The target is a DUF4912 domain-containing protein from an Elusimicrobiota bacterium. Its binding site lies mainly on beta strands, with some adjoining loops, and mixes aromatic and aliphatic side chains with polar and basic ones. The starting design, a 68-residue minibinder, meets this surface with its second and third helices. All structures and binding effects here are computed, and none has been tested by experiment.

Target sequence: MGELTTGAVETGQEKLKSLETDSLVMLARNPASVFVFWQFNPHKAAAFRDGSYAPEIKIRLFYAEDKTPAGEAAFAWDSLKAYLKPPLEGRVYFAALYGVKPDGACEKLLDSNSVTLPVSSPLAAGSTYSSAEFMKKALP

Starting binder sequence: MEEIIKKLEELLERMKKEGSDELSIEALETIIKQVKQNGPDKDWLKIIVEDVKDIDPVFEELLDFLNN

Computed backbone of the complex, before any changes:
Amino acid sequence: MGELTTGAVETGQEKLKSLETDSLVMLARNPASVFVFWQFNPHKAAAFRDGSYAPEIKIRLFYAEDKTPAGEAAFAWDSLKAYLKPPLEGRVYFAALYGVKPDGACEKLLDSNSVTLPVSSPLAAGSTYSSAEFMKKALP
Amino acid sequence: MEEIIKKLEELLERMKKEGSDELSIEALETIIKQVKQNGPDKDWLKIIVEDVKDIDPVFEELLDFLNN
């Protein structure tokens, strides 16, 4: 039974596993929410399992225009999906995912694609400026 | 798997032709980009599609395709 656990085979495989990619994907769901989906490469997943990171990750939204924060929420690292509620419809957002070290330090691990949130009403979205201003740009 | 990407692109073209909601079109475009970058992980794709299927009937068709 000594050959049942031949670790030499696993050593080479572990180095090759570092080639898998991480991802953080954001999709618009409706004017008030986005989906987020994430995957960690095996190296990062191991860091969550062995306690190098706290079991909860943080996902922060940012306004794409000026990169200022638009909100943050925490999720279990292995939930792999969540919903977020951006504060403003019709804006472009991106997200970043953070691991939390045992001492409380946050480390950015992933960045998402950008997403434009839809509007519940075209007139409401255009209210950054008047509806007349929106109509002028649409009709020139 | 090229079959998955082909199916996704067929659905995207149909949605654009039929004038589907821009939200659904952008979602599918993003999904295609991710599949091309990371490979077609069926289990991961099912998780995404299960959540987005209420947005547009095309995602129910996609989910049925993935279950075969």

Each round mutates the incumbent, the best design so far. Mutations are always in the binder, and target residues are marked as such.

Round 1 pairs E26I with V52I and scores far below the starting design. Beforehand, E26 on helix 2 grazes target T116, and V52 on helix 3 rests against target F35. The variant cannot be placed reliably on the target, so there are no new contacts to interpret. Both mutations are dropped.

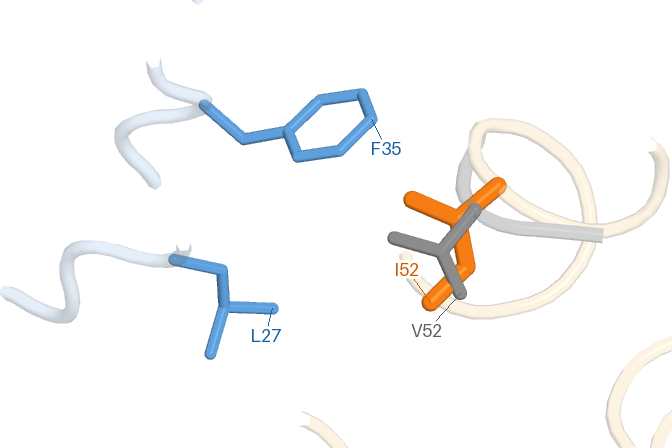
V52I near target L27 and F35, with the variant overlaid on the earlier pose, the old side chain gray, the new one orange and target residues blue. Here and below, any dashes link polar atoms that lie close in one sampled model; some don't hold up in repeat predictions, and the text doesn't count them.

Round 2 combines D51E with V52I, and predicted binding is stronger. The longer E51 keeps the salt bridge to target K81 and the contacts with target F35 and F37. I52, larger than valine by one carbon, touches target L27 and F37 as well as F35, which may fill the interface more snugly. Both mutations are kept. Since V52I is accommodated here, E26I is the likelier culprit in round 1.

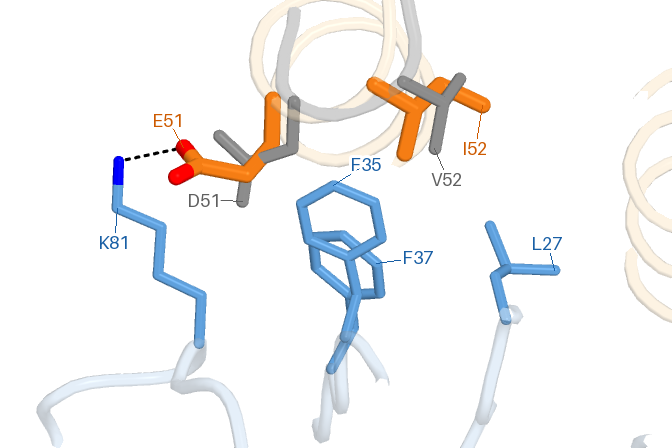
D51E and V52I with target L27, F35, F37 and K81, the old binder overlaid on the new pose.

In round 3, Q34H and I47L have a positive predicted effect. H34 sits against target V25, as the glutamine does. Where I47 only brushes target F37 and K81, L47 settles against target F37 and L80. Leucine's shape may suit this hydrophobic patch, although the two mutations are not tested apart. Both enter the incumbent.

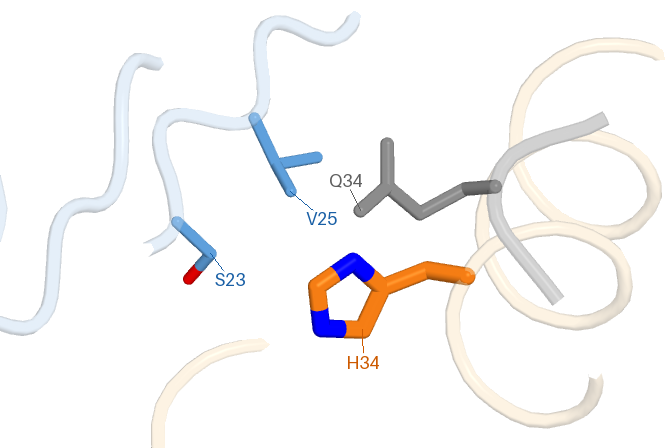
Q34H beside target S23 and V25.

Round 4 tries H34L and D41Y, and the variant scores below the incumbent. L34 still meets target V25. Loop residue 41 trades light contact with target L16 and Q39 for packing against target L19. Elsewhere, binder W44 gains target L16, while binder A27 loses target L27. The added hydrophobic contacts apparently do not make up for what is given away, and neither mutation stays.

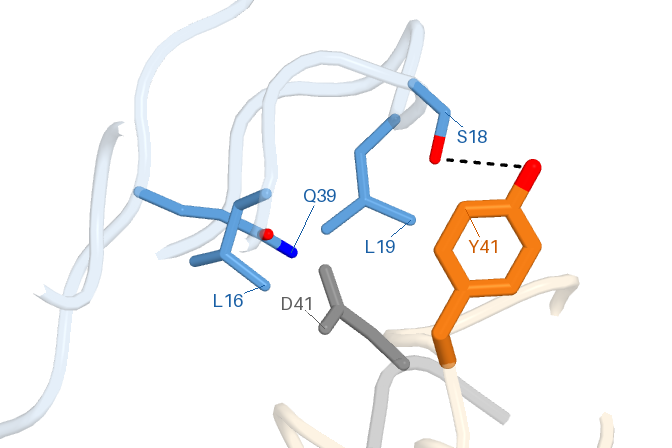
D41Y with target L16, S18, L19 and Q39.

Round 5 makes the single mutation E51Q, which is predicted to be severely damaging. In the incumbent, E51 forms a salt bridge with target K81 and a hydrogen bond with target Y83. Q51 still touches target F37 and K81, but loses both polar interactions and its contact with target F35, and the binder shifts. Glutamine is close to glutamate in size, so the missing negative charge is the likely cause. E51 stays.

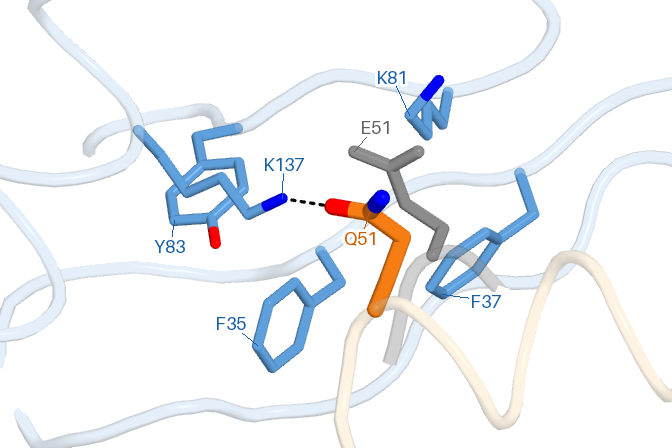
E51Q among target F35, F37, K81 and Y83.

With E2T and N38W in round 6, predicted binding is weaker. Binder position 2 has no stable contact in either form. N38, on helix 2, lightly touches target L19 and T21, whereas the bulky tryptophan finds no lasting partner. The pose moves, but these sparse contacts do not say why. The pair is discarded.

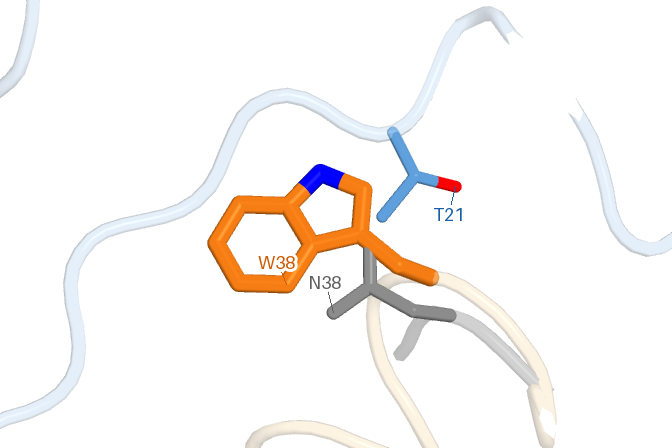
N38W near target T21.

Round 7 introduces E26Q and W44F, and the design scores above the incumbent. Q26 turns a glancing contact with target T116 into packing and a hydrogen bond to its backbone. W44 rests only on target Q39 in the incumbent, while F44 lies against target S23, V25, F37, W38 and Q39, suggesting that the smaller ring seats more fully. As the pose shifts, binder I48 gains target V25 and binder I52 loses target F37. Either mutation could be responsible, and both are carried forward.

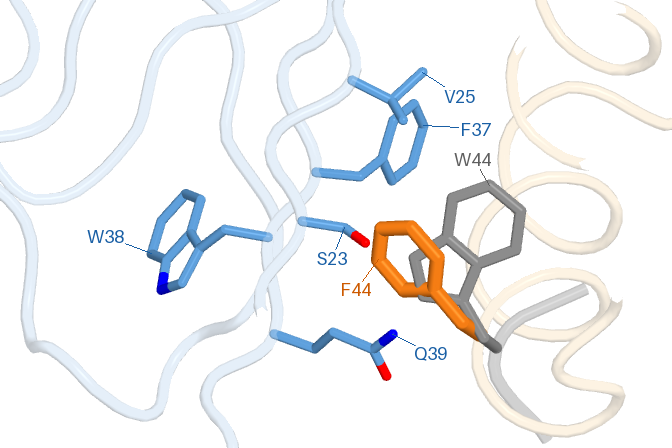
W44F with target S23, V25, F37, W38 and Q39.

The predicted effect of P40T in round 8 is negative. This loop proline has no stable target contact, and threonine only skims target L19. Elsewhere, binder Q26 moves its packing from target T116 to V115, binder A27 loses target L27, and binder F44 loses target S23, although binder D54 gains a salt bridge to target R29. Proline may help by holding the loop between the two binding helices in shape, and it is retained.

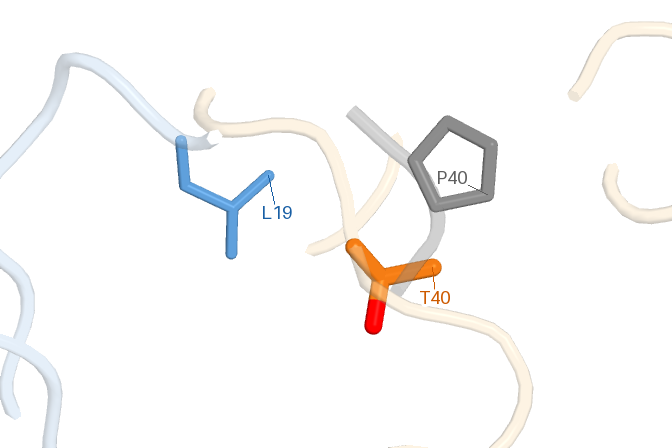
P40T near target L19, the old binder overlaid on the new pose.

Round 9, F44G with L47V, leaves the design much less likely to bind, by the model. Glycine keeps none of the phenylalanine's contacts, and the shorter V47 touches target K81 instead of target F37 and L80. The binder shifts, and helix 2 rearranges its contacts too. Lost hydrophobic bulk is a plausible cause, and glycine may also destabilize helix 3. Neither mutation is kept.

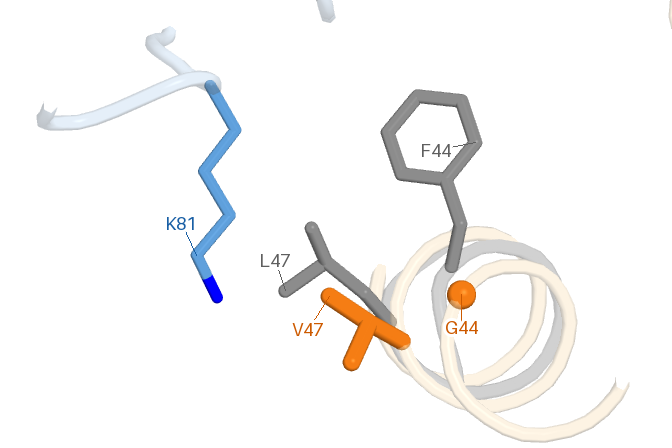
F44G and L47V with target K81, the old binder overlaid on the new pose.

Round 10 tests Q26I and I48Y, which together score far below the incumbent. No dependable bound arrangement emerges. Isoleucine's side chain cannot hydrogen-bond to target T116 as glutamine's can, and tyrosine may be too large for the place I48 occupies against target V25 and F37. Both variants with I26 have now failed to dock reliably, though each carries a second mutation. The incumbent stands.

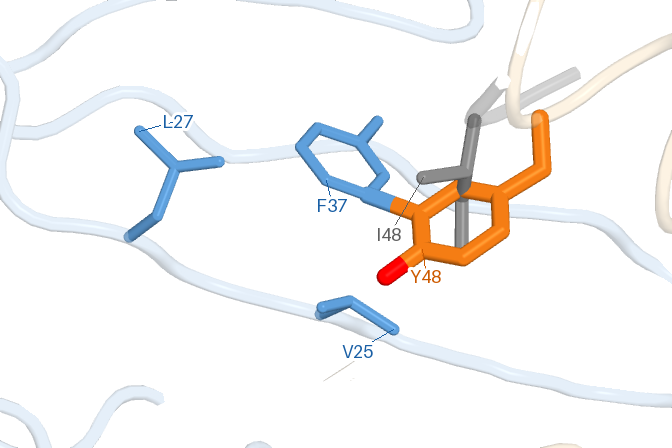
I48Y beside target V25, L27 and F37.

In round 11, I48L and E51D make predicted binding much weaker. L48 still meets target V25 and F37, and D51 keeps the glutamate's packing partners and the salt bridge to target K81. Binder L47 gains target K81, while binder A27 loses target L27. Altered branching and a shorter acid may worsen the fit, but the contacts do not explain so large a drop. Both mutations are rejected.

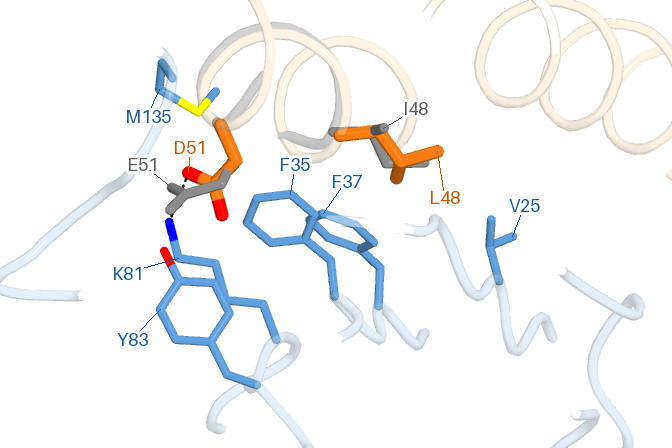
E51D and I48L with target V25, F35, F37, K81 and Y83, the old binder overlaid on the new pose.

Round 12 brings Q26P and A27D, a pair predicted to be damaging. D27 keeps alanine's contact with target L27 and adds packing against target A28 and a hydrogen bond to its backbone. Binder I31 also reaches target L27. P26, however, loses the hold on target T116, and proline tends to disrupt helices, which may outweigh those gains. The incumbent is unchanged.

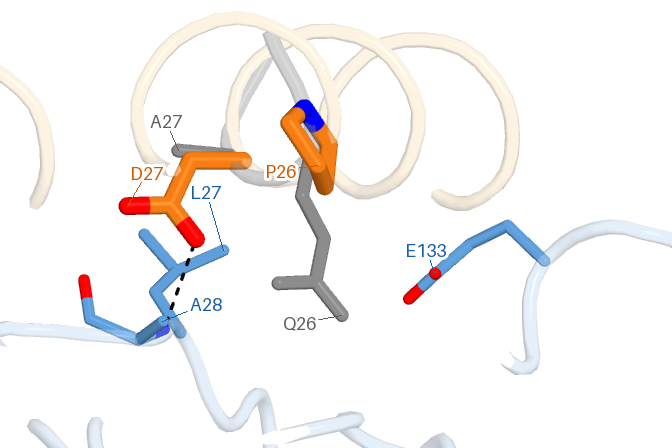
A27D and Q26P with target L27, A28 and E133, the old binder overlaid on the new pose.

A27N alone, in round 13, is predicted to be advantageous. Asparagine preserves the contact with target L27 and hydrogen-bonds to the backbone of target A28, which alanine's methyl group cannot do. Binder I31 again picks up target L27. The new hydrogen bond, this time with Q26 in place, plausibly accounts for the gain. N27 joins the incumbent.

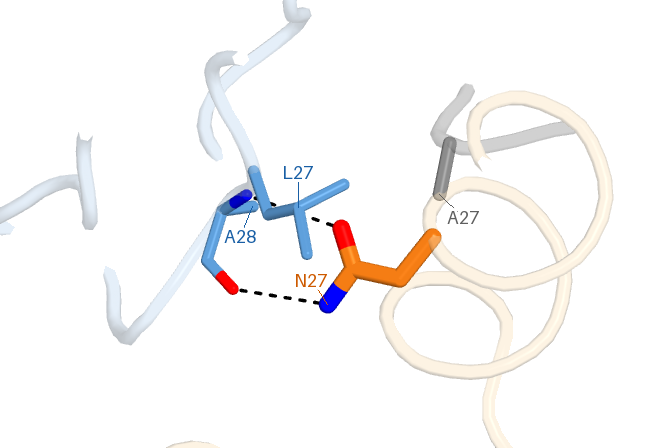
A27N with target L27 and A28.

Round 14 applies L23V and I31L, and the design is less likely to bind, by the model. The shorter V23 keeps target P118 but no longer reaches target A28, while L31 preserves the contact with target L27. In the shifted pose, binder Q26 and N27 gain contacts, but binder T30, H34 and F44 lose target N113, V25 and S23, respectively. Helix 2 may be tilting toward one end at the expense of the other. Both mutations are dropped.

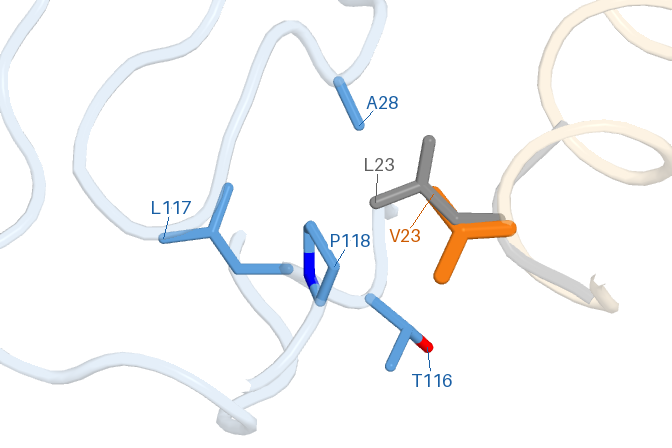
L23V near target A28, T116, L117 and P118, the old binder overlaid on the new pose.

Round 15 combines I48L with E51Q, and the predicted effect is strongly negative. L48 adds target L27 to its contacts with target V25 and F37. Q51 still lies against target F35, F37 and K81 but forms no salt bridge, and binder I55 moves from target F35 to R29. As in round 5, the lost charge is a likely cause, so the effect of I48L itself remains uncertain. Neither is adopted.

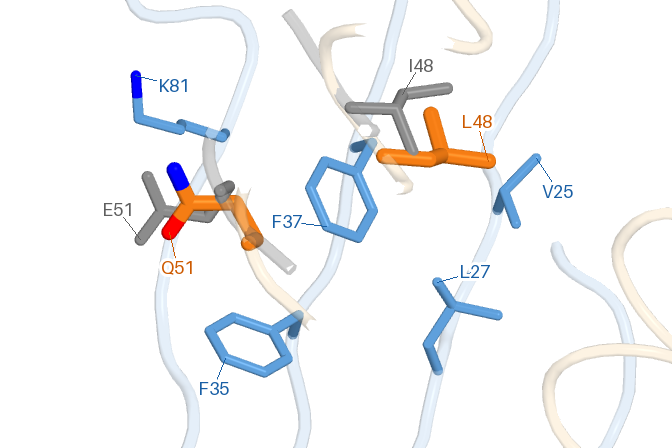
E51Q and I48L among target V25, L27, F35, F37 and K81.

With T30I and I55E, round 16 scores above the incumbent. I30 keeps threonine's contacts with target L27 and N113 and adds target V115, a largely nonpolar setting that should suit isoleucine. E55 only grazes target A28 and F35, giving up the packing of I55 against that phenylalanine, and binder I31 loses target L27. The contacts point toward T30I without isolating it. Both mutations go forward.

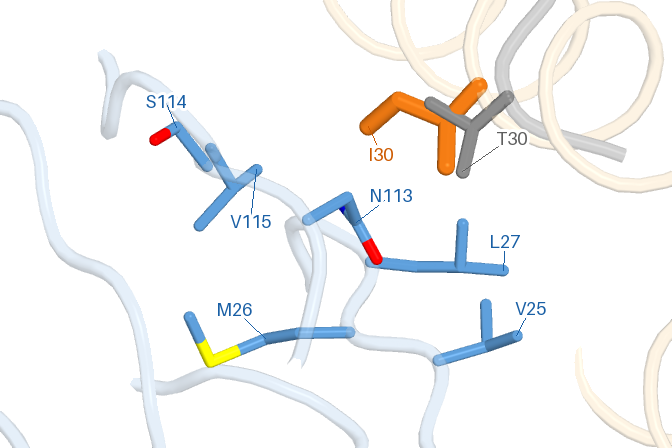
T30I with target V25, L27, N113 and V115.

Round 17 makes M1P, E3P, L23I and S24N, and predicted binding is stronger. Binder positions 1, 3 and 24 have no stable target contact before or after, and I23 meets target A28 and P118 just as leucine does. Binder E51 regains its hydrogen bond to target Y83, but the contacts do not reveal which mutation helps. All four are kept.

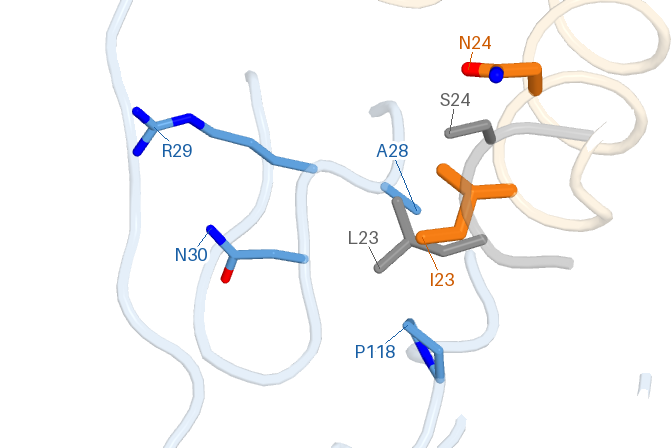
L23I and S24N near target A28, R29, N30 and P118.

Round 18 tries K6R, E22P, N27S and D43K, which are predicted to be tolerated, scoring about level with the incumbent. Binder positions 6, 22 and 43 make no lasting contact in either form. S27 still touches target L27 but lacks the hydrogen bond to target A28, while binder D41 gains one to target Q39. These changes may offset each other, and the incumbent stays.

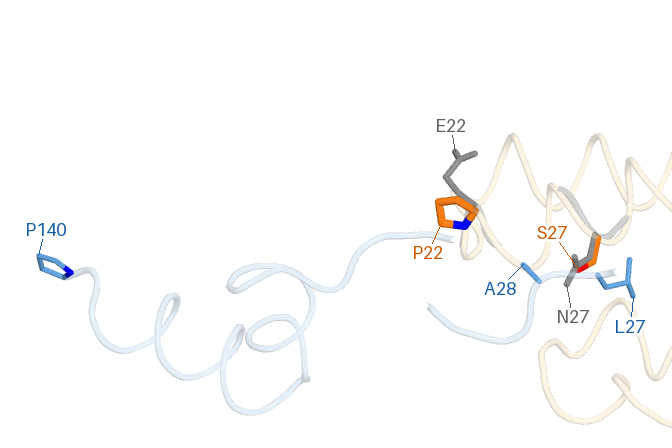
N27S and E22P with target L27, A28 and P140.

The best design is the one from round 17, which scores far above the start and has a confidently modeled interface. Relative to the start, it carries M1P, E3P, L23I, S24N, E26Q, A27N, T30I, Q34H, W44F, I47L, D51E, V52I and I55E.

Final binder sequence: PEPIIKKLEELLERMKKEGSDEINIQNLEIIIKHVKQNGPDKDFLKLIVEEIKDEDPVFEELLDFLNN

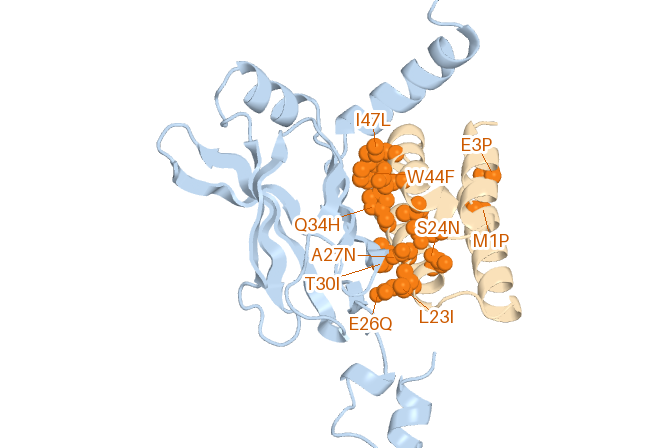
The final complex, with the target pale blue, the binder pale orange and side chains that differ from the start shown as orange spheres.

The predictions favor a binder whose helix 3 lays well-fitted hydrophobic side chains across the target's strands: phenylalanine at 44 against target S23, V25 and F37 through Q39, leucine at 47 against target F37 and L80, and isoleucines at 48 and 52 covering target V25, L27, F35 and F37. Beside them, they favor glutamate at 51, paired with target K81 and within reach of target Y83. This charge has the clearest support, since removing it alone sharply weakens predicted binding.

On helix 2, the favored side chains are amides at 26 and 27, which hydrogen-bond to the backbone of target T116 and A28. Around them sit isoleucine or leucine at 23 against target A28 and P118, isoleucine at 30 against target L27 and N113, and histidine at 34 against target V25.

The predictions argue directly against glutamine at 51 and threonine in place of the loop proline at 40. With less certainty, because these mutations come in pairs, they also disfavor isoleucine or proline at 26, tyrosine at 48, I48L together with E51D, and trimming the side chains at 23, 44 and 47. An added contact does not by itself mean stronger predicted binding, particularly when established contacts are lost elsewhere.